# An antibody Fv against a Paenibacillaceae esterase

Target, an esterase from Paenibacillaceae: MSNSFEELAEQAQATFWGYVGFELEQLSEASATISLQLQPHHLNLLGIVHGGVFMTMLDNAMGLVIMHDPTLRAVTATMNTYFLTNISKGTIYCKAELLHRTKRTITMTASIYDDSNERLAYASGSYRLLT

Starting Fv, with heavy and light chains each numbered sequentially: VH: QVQLVQSGAEVKKPGSSVKVSCKASGGSLSMVIISWVRQAPGQGLEWMGGILSTFGVINYAQKFQGRVTITADESTSTAYMELSSLRSEDTAVYYCARQLFLLGTILAMDIWGQGTMVTVSS VL: DIQMTQSPSTLSASVGDRVTITCRASQSIDDKLAWYQQKPGKAPKLLIYKASKLASGVPSRFSGSGSGTEFTLTISSLQPDDFATYYCQQYKKSPYTFGGGTKVEIK

Predicted structure:
């Protein structure tokens, strides 16, 4: 008995991506946008979004730009994150963009925004291509 | 840049079979659904089935169940669609199209093959 | 199977016109709706995915809207290159069914 495509997609949602609750909004060769509807379990004890949620969101958005070409394999080499503004509710959006690519390295940026287009966090990332 | 390159046009007799190939040039079949869509002359688009070879999953539209066989060879990055017991109404252009399968998300058909005309006549 | 009903089947318009094409699903497909453009003798081309997101390289005069069961494709100011046939498709659940198509013709 073979699984349906949809059944397999549901199994894939049992991963960290699905557990956090990210949604894919836009994807192209040079950019990706994902979103997250904030829930209580995304918050720290101070009632604001956990920094790890921002970090995960930034990393996943940048990784999706690479995955637009499924022949590419890459690992995160570095990521520098800046936490700019706190938020506790609503929907947040992360936009990642390709800055530069060599044979072995991809450099990207990503930023998280709220519904009012206020920037909440920023990262730069470097990814090493595995060929 | 990934391209889907299909095999050439075919003329077939009723009752025979046709096998159309679809090669992912500049890419692979990893984490990709290859769907097959046909279009009879002057008619709309009709999804026939698809394969996500990475996980060995194949889905067929009920209308074609039993007559269509979809396979893939990851080593050559090529998918195949075979339609058996051909009839005149199977005369159509047959397209393959790519749907990315990313992080539990099935995407729209962003890359299409050029199409393969299959003509079924006596 | 999810049935996709597309209207109108044919539409006559002039360059510069605002064009609206509608697509209705027989059950909710959330936002898993794509729009394709097809010119004679050519393969379909993805215009819109996730109901409202423009595919790479698609002009901003194209827009999509809707969710659930009702969806629209709008061309804000029709250009000569836009005379073609347009198809909606749901990709929520296989079989990934298409609408019947809308041929946009010069008036």
């Amino acid at each position: 008995m073979s699984n349906s495509f949809e059944e397999l997609a549901e199994q894939a949602q049992a991963t960290f991506w699905g557990y956090v609750g990210f949604e894919l909004e836009q994807l192209s060769e040079a950019s990706a946008t994902i979103s997250l509807q904030l829930q209580p379990h995304h918050l720290n004890l101070l009632g604001i979004v956990h920094g790890g949620v921002f970090m995960t969101m930034l990393d996943n958005a940048m990784g999706l730009v690479i995955m637009h070409d499924p022949t590419l394999r890459a690992v995160t080499a570095t990521m520098n994150t800046y936490f700019l503004t706190n938020i506790s509710k609503g929907t947040i959006y992360c936009k990642a963009e390709l800055l530069h690519r060599t044979k072995r390295t991809i450099t990207m940026t990503a930023s998280i925004y709220d519904d009012s287009n206020e920037r909440l966090a920023y990262a730069s990332g470097s990814y090493r291509l595995l060929t | 840049q990934v391209q889907l390159v299909q095999s050439g046009a075919e003329v077939k007799k009723p009752g025979s079979s046709v096998k159309v190939s679809c090669k992912a040039s500049g890419g692979s079949l990893s984490m990709v659904i290859i769907s097959w869509v046909r279009q009879a002359p002057g008619q709309g688009l009709e999804w026939m089935g698809g394969i996500l070879s990475t996980f060995g999953v194949i889905n067929y539209a009920q209308k074609f169940q039993g007559r269509v066989t979809i396979t893939a060879d990851e080593s050559t990055s090529t998918a195949y669609m075979e339609l058996s017991s051909l009839r005149s109404e199977d005369t159509a252009v047959y397209y393959c199209a790519r749907q990315l399968f990313l992080l539990g998300t099935i995407l729209a058909m962003d890359i299409w093959g050029q199409g393969t005309m299959v003509t079924v006549s006596s | 199977d999810i049935q996709m009903t597309q209207s109108p089947s044919t539409l006559s318009a002039s360059v510069g016109d605002r064009v609206t094409i509608t697509c209705r699903a027989s059950q909710s497909i959330d936002d898993k709706l794509a729009w394709y453009q097809q010119k004679p003798g050519k393969a379909p081309k993805l215009l819109i995915y996730k109901a409202s997101k423009l595919a790479s390289g698609v002009p901003s005069r194209f827009s999509g809207s809707g969710s659930g069961t009702e969806f629209t494709l709008t061309i804000s100011s029709l250009q000569p290159d836009d005379f073609a046939t347009y198809y909606c498709q749901q990709y929520k659940k296989s079989p990934y069914t298409f609408g019947g198509g809308t041929k946009v013709e010069i008036k």

All structures and binding changes described here are computed predictions, not measurements.

## The heavy chain around target His68 and Trp17

In silico, heavy L100Q + light K32R should leave affinity about where it is. Heavy Leu100, in CDR-H3, rests against target His68, whereas the glutamine only grazes His68 and Leu27. Light Arg32, in CDR-L1, brushes target Glu23 without forming a salt bridge. The starting design remains the current lead.

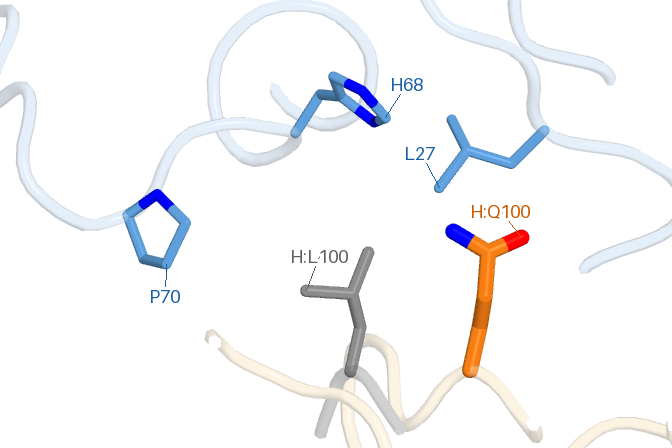
Heavy L100Q near target Leu27, His68 and Pro70, with the old side chain gray, the new one orange and target residues blue. The close-ups each come from a single predicted structure, whose polar contacts are dashed; the text goes by what most predictions agree on, which may be fewer bonds.

Incorporating heavy G26F + L100Q is predicted to boost affinity. This time heavy Gln100 lies against target His68 and hydrogen-bonds to both its backbone and side chain, which leucine's side chain cannot do. In CDR-H1, heavy Phe26 meets target Pro70, where glycine only skimmed Thr71. Light Lys50 also gains a salt bridge to target Glu25, although some packing on Leu24 and Glu25 is lost. Neither substitution can claim the gain alone, and both pass into the current lead.

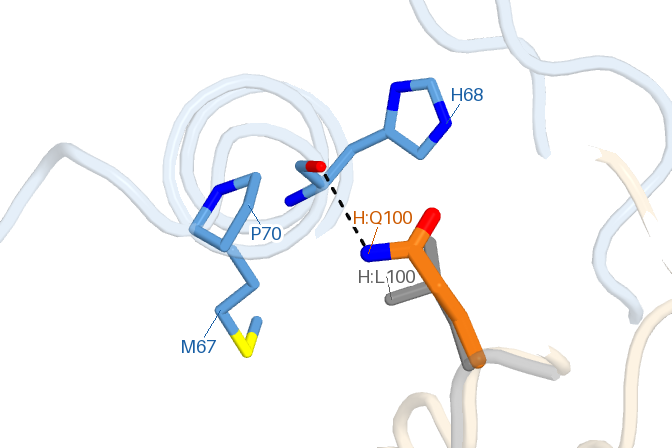
Heavy L100Q beside target Met67, His68 and Pro70.

For heavy L103Y, the predicted outcome is a gain of affinity. This CDR-H3 leucine contacts target Trp17, Leu64 and Met67. Tyrosine keeps those partners and reaches Asn60 too, though a backbone hydrogen bond to Trp17 disappears, as does heavy Leu102's contact with His68. A broad ring with a polar tip probably suits this hydrophobic patch with its polar edge. The substitution joins the current lead.

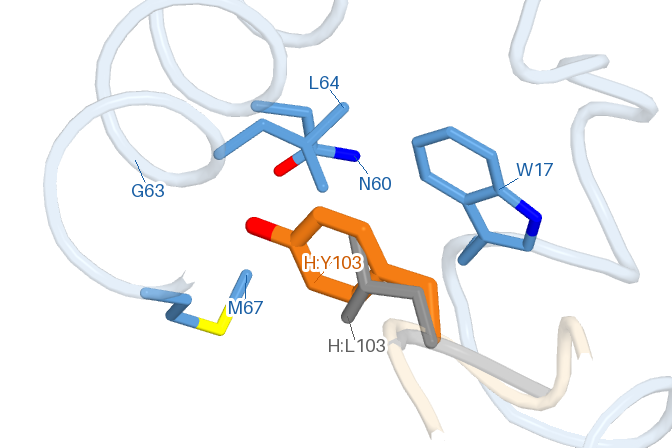
Heavy L103Y among target Trp17, Asn60, Leu64 and Met67.

## The N-terminal helix and the edges of the site

Heavy I33M + F55W is likely a setback for binding. Methionine in CDR-H1 still touches target Phe5, and tryptophan in CDR-H2 still touches target Leu8, so neither finds a new partner. Meanwhile heavy Asn59 loses a hydrogen bond to the backbone of target Asn3. The altered shapes may disturb a close fit, and the pair is dropped.

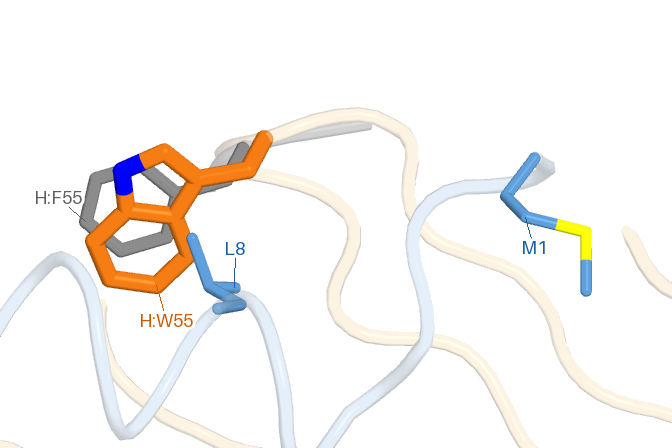
Heavy F55W near target Met1 and Leu8.

On the modelled evidence, light K53T + S56D is a gain for binding. Both positions lie in CDR-L2, facing a target strand and the loop after it. In the current lead, light Lys53 and Ser56 make only glancing contacts. Thr53 instead settles against target Gln26, while Asp56 meets target Ser28 and hydrogen-bonds to the backbone of Glu29. Short polar side chains seem to suit this edge, even an acidic one beside a glutamate. Both are carried forward.

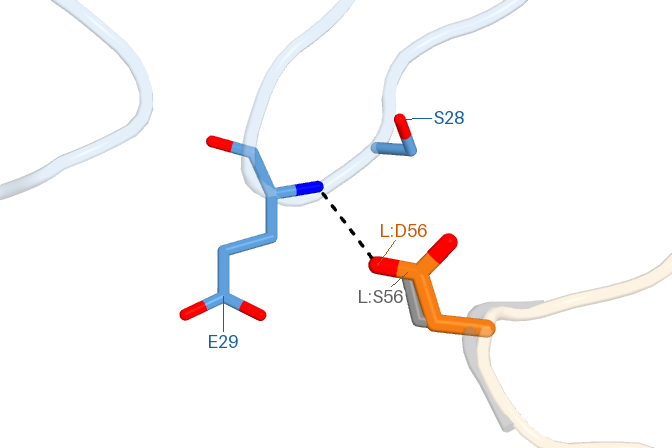
Light S56D beside target Ser28 and Glu29.

If heavy F26L + L107P is introduced, binding is expected to weaken sharply. Heavy Phe26, by now only brushing target Pro70, gives way to a leucine that brushes Thr71. In CDR-H3, proline loses heavy Leu107's faint contacts with target Leu24 and Leu27, and light Asp56 loses its bond to Glu29. These small changes hardly explain so large a drop. Proline may distort the loop, and the current lead stands.

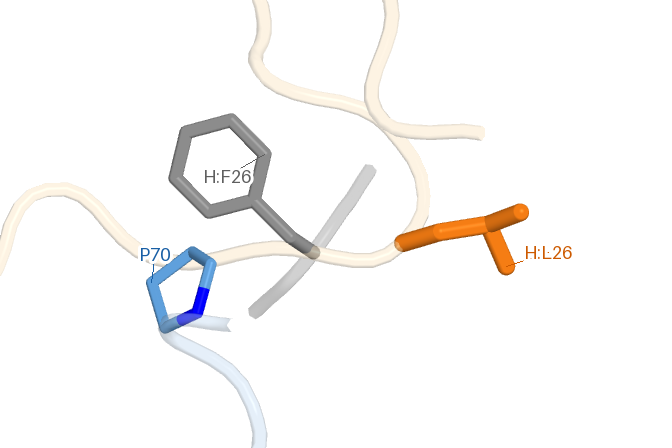
Heavy F26L near target Pro70.

## CDR-H2 and CDR-H3 against the target helices

In silico, heavy V57N + Y103T should lower affinity. In CDR-H2, asparagine keeps valine's contact with target Phe5 and trades Ser4 for a hydrogen bond to the Asn3 backbone. Heavy Tyr103, which in the current lead also hydrogen-bonds to target Asn60, becomes a threonine that reaches Trp17 and Leu64 but neither Asn60 nor Met67. The new bond plausibly fails to repay that lost coverage, and neither substitution is kept.

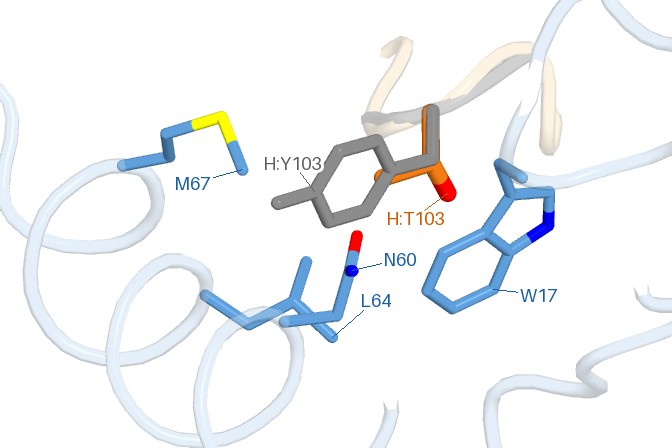
Heavy Y103T with target Trp17, Asn60, Leu64 and Met67.

Incorporating heavy L52R + N59Y is predicted to reduce affinity severely. The variant cannot be placed reliably on the target, so its contacts are unknown. In the current lead, these CDR-H2 residues grip the start of the N-terminal helix: heavy Leu52 covers target Phe5 and Leu8, and heavy Asn59 hydrogen-bonds to the backbone of Asn3 and Phe5. A charge on that nonpolar surface, or a ring replacing the small amide, could each be disruptive. The pair is discarded.

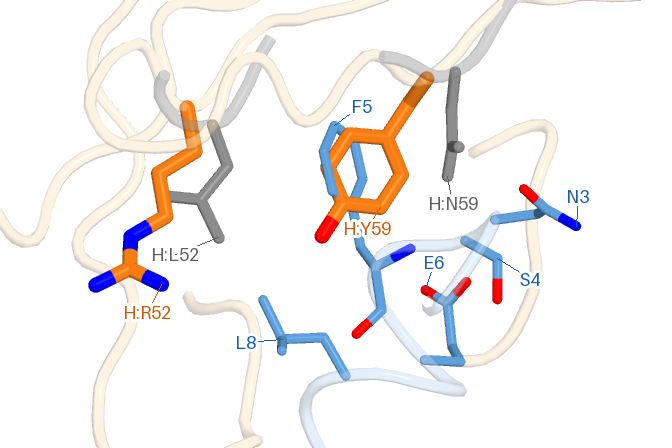
Heavy L52R + N59Y laid onto the earlier design's pose, near target Asn3, Ser4, Phe5, Glu6 and Leu8.

For heavy I58P + Y103S, the predicted outcome is a loss of affinity. Proline in CDR-H2 gives up a marginal contact with target Asn3, and neighboring heavy Val57 shifts from target Ser4 and Phe5 to Leu8. Heavy Ser103 hydrogen-bonds through its backbone to target Gln13 and Trp17 but leaves Asn60, Leu64 and Met67 behind. As with threonine, a small residue seems to underfill this patch, although neither was tested alone. The current lead is unchanged.

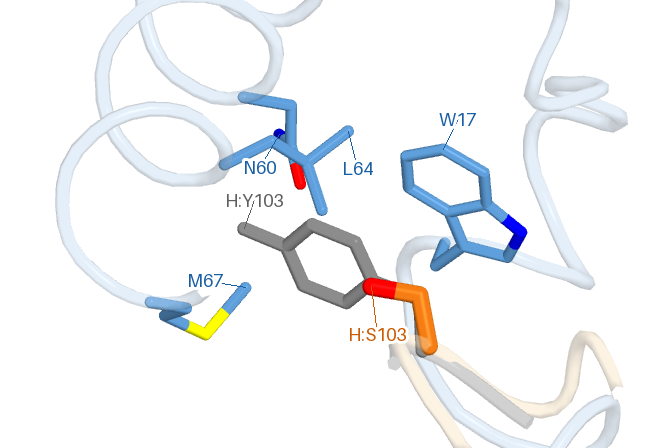
Heavy Y103S with target Trp17, Asn60, Leu64 and Met67.

Heavy L102V is likely a step backward for binding. This CDR-H3 leucine nestles against target Leu64 and Met67. Valine, one carbon shorter, scarcely reaches Leu64, and heavy Tyr103 also loses its packing on target Asn60. The site apparently needs reach as well as hydrophobicity, so leucine stays.

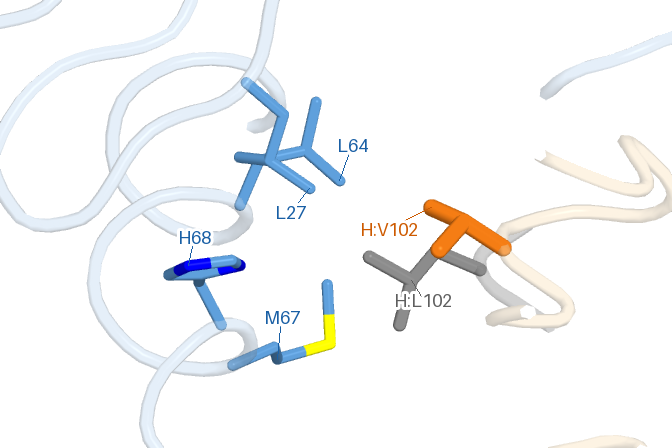
Heavy L102V near target Leu27, Leu64, Met67 and His68.

As modelled, heavy Q100I + G104M is a major loss for binding. Heavy Ile100 turns to target Leu27, abandoning glutamine's hydrogen bonds and packing with His68. Farther along CDR-H3, methionine presses on target Ala9 and Ala12, which glycine only skirted. The bond between heavy Tyr103 and target Asn60 also breaks. Added nonpolar contact seems a poor exchange for these polar links, and the loop may need glycine's compactness. Neither substitution is retained.

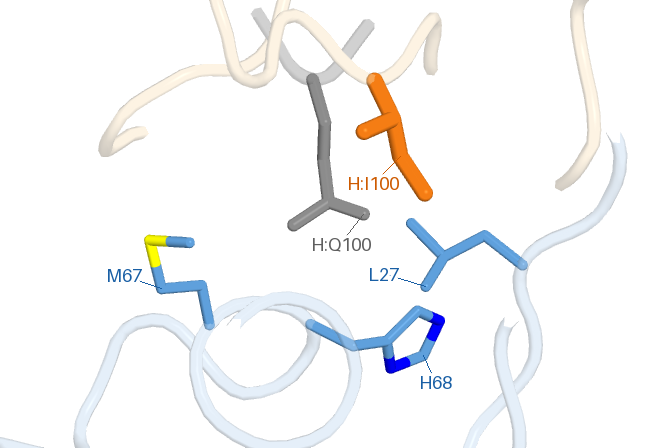
Heavy Q100I near target Leu27, Met67 and His68.

## Polar contacts and their surroundings

If light K50R + S94K is introduced, binding is expected to fall steeply. Light Lys50, in CDR-L2, forms salt bridges with target Glu23 and Glu25. Arginine keeps Glu25 and adds hydrogen bonds to the strand's backbone, but releases Glu23. In CDR-L3, light Lys94 retains the backbone bond to target Glu6 but loses the one made by serine's hydroxyl, and forms no salt bridge. Geometry appears to matter more here than simply offering positive charge to acidic residues. The current lead holds.

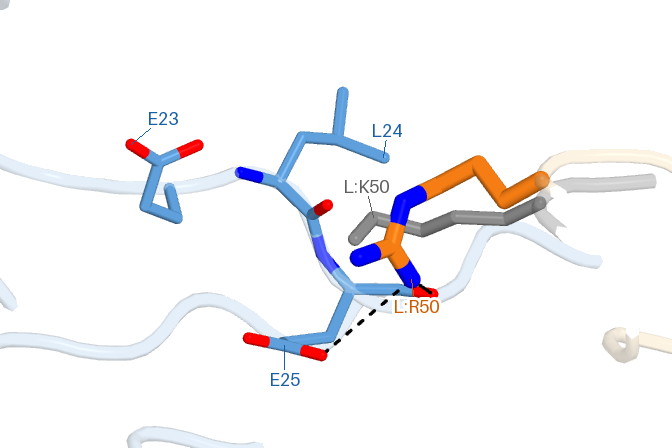
Light K50R beside target Glu23, Leu24 and Glu25.

In silico, heavy V57F + R98L should weaken affinity. Phenylalanine extends heavy Val57's footprint from target Ser4 and Phe5 to Asn3 and Leu8. At the base of CDR-H3, leucine loses heavy Arg98's tenuous contacts with target His68 and Pro70, and heavy Gln100 loses its side-chain bond to His68. Arginine may help position the glutamine, though the ring could also be at fault. Both substitutions are set aside.

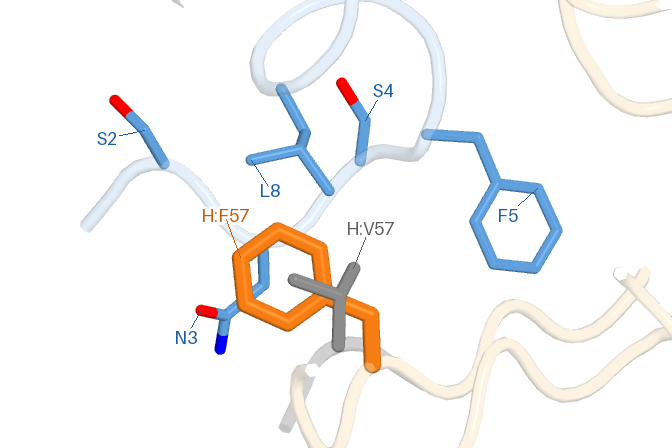
Heavy V57F among target Ser2, Asn3, Ser4, Phe5 and Leu8.

Incorporating light Y49V is predicted to reduce affinity. This framework tyrosine, just before CDR-L2, hydrogen-bonds to the backbone of target Leu27. Valine has neither the length nor the hydroxyl and makes no lasting contact, which probably accounts for the loss. Tyrosine is retained.

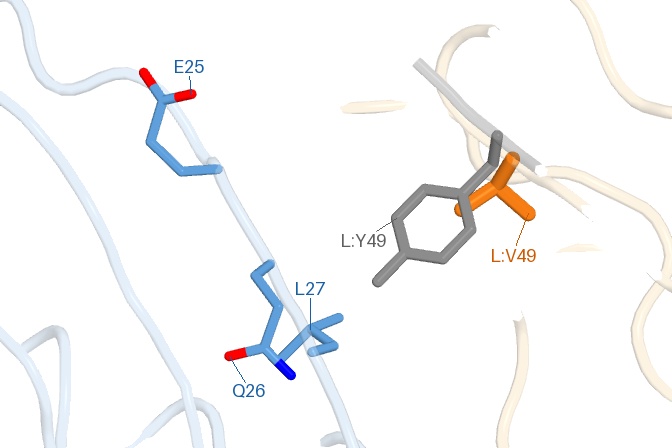
Light Y49V near target Glu25, Gln26 and Leu27.

## What the target asks of a binder

The best design carries heavy G26F + L100Q + L103Y and light K53T + S56D. It has a confidently modelled interface and is predicted to bind far better than the start.

Its sequence is: VH: QVQLVQSGAEVKKPGSSVKVSCKASFGSLSMVIISWVRQAPGQGLEWMGGILSTFGVINYAQKFQGRVTITADESTSTAYMELSSLRSEDTAVYYCARQQFLYGTILAMDIWGQGTMVTVSS VL: DIQMTQSPSTLSASVGDRVTITCRASQSIDDKLAWYQQKPGKAPKLLIYKASTLADGVPSRFSGSGSGTEFTLTISSLQPDDFATYYCQQYKKSPYTFGGGTKVEIK

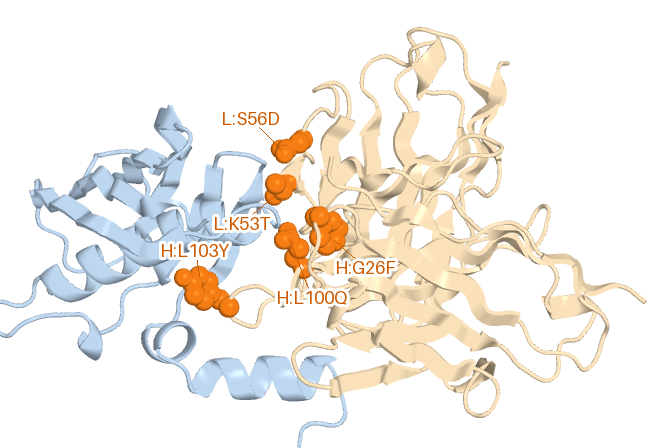
The whole final complex, with the target pale blue, the binder pale orange and side chains that differ from the start as orange spheres.

The predictions favor closely fitted hydrophobic residues over the target helices. Heavy Ile33, Leu52, Phe55, Val57, Phe101 and Ile106 cover target Phe5 and Leu8. Heavy position 102 needs leucine's reach toward target Leu64 and Met67, and heavy position 103 does best with tyrosine spanning Trp17, Asn60, Leu64 and Met67.

Around these patches, they favor well-placed polar groups: amides at heavy 59 for the target's N-terminal backbone and heavy 100 for His68, hydroxyls at light 94 and 96 for Glu6, and lysine at light 50 for Glu23 and Glu25. Light Tyr49, Thr53 and Asp56 follow the target from Gln26 to Glu29.

They disfavor shortening heavy 102 or light 49. With less certainty, because the evidence comes from paired substitutions, they also argue against small residues at heavy 103, prolines at heavy 58 or 107, extra bulk or charge against the N-terminal helix, and trading established hydrogen bonds for more nonpolar contact.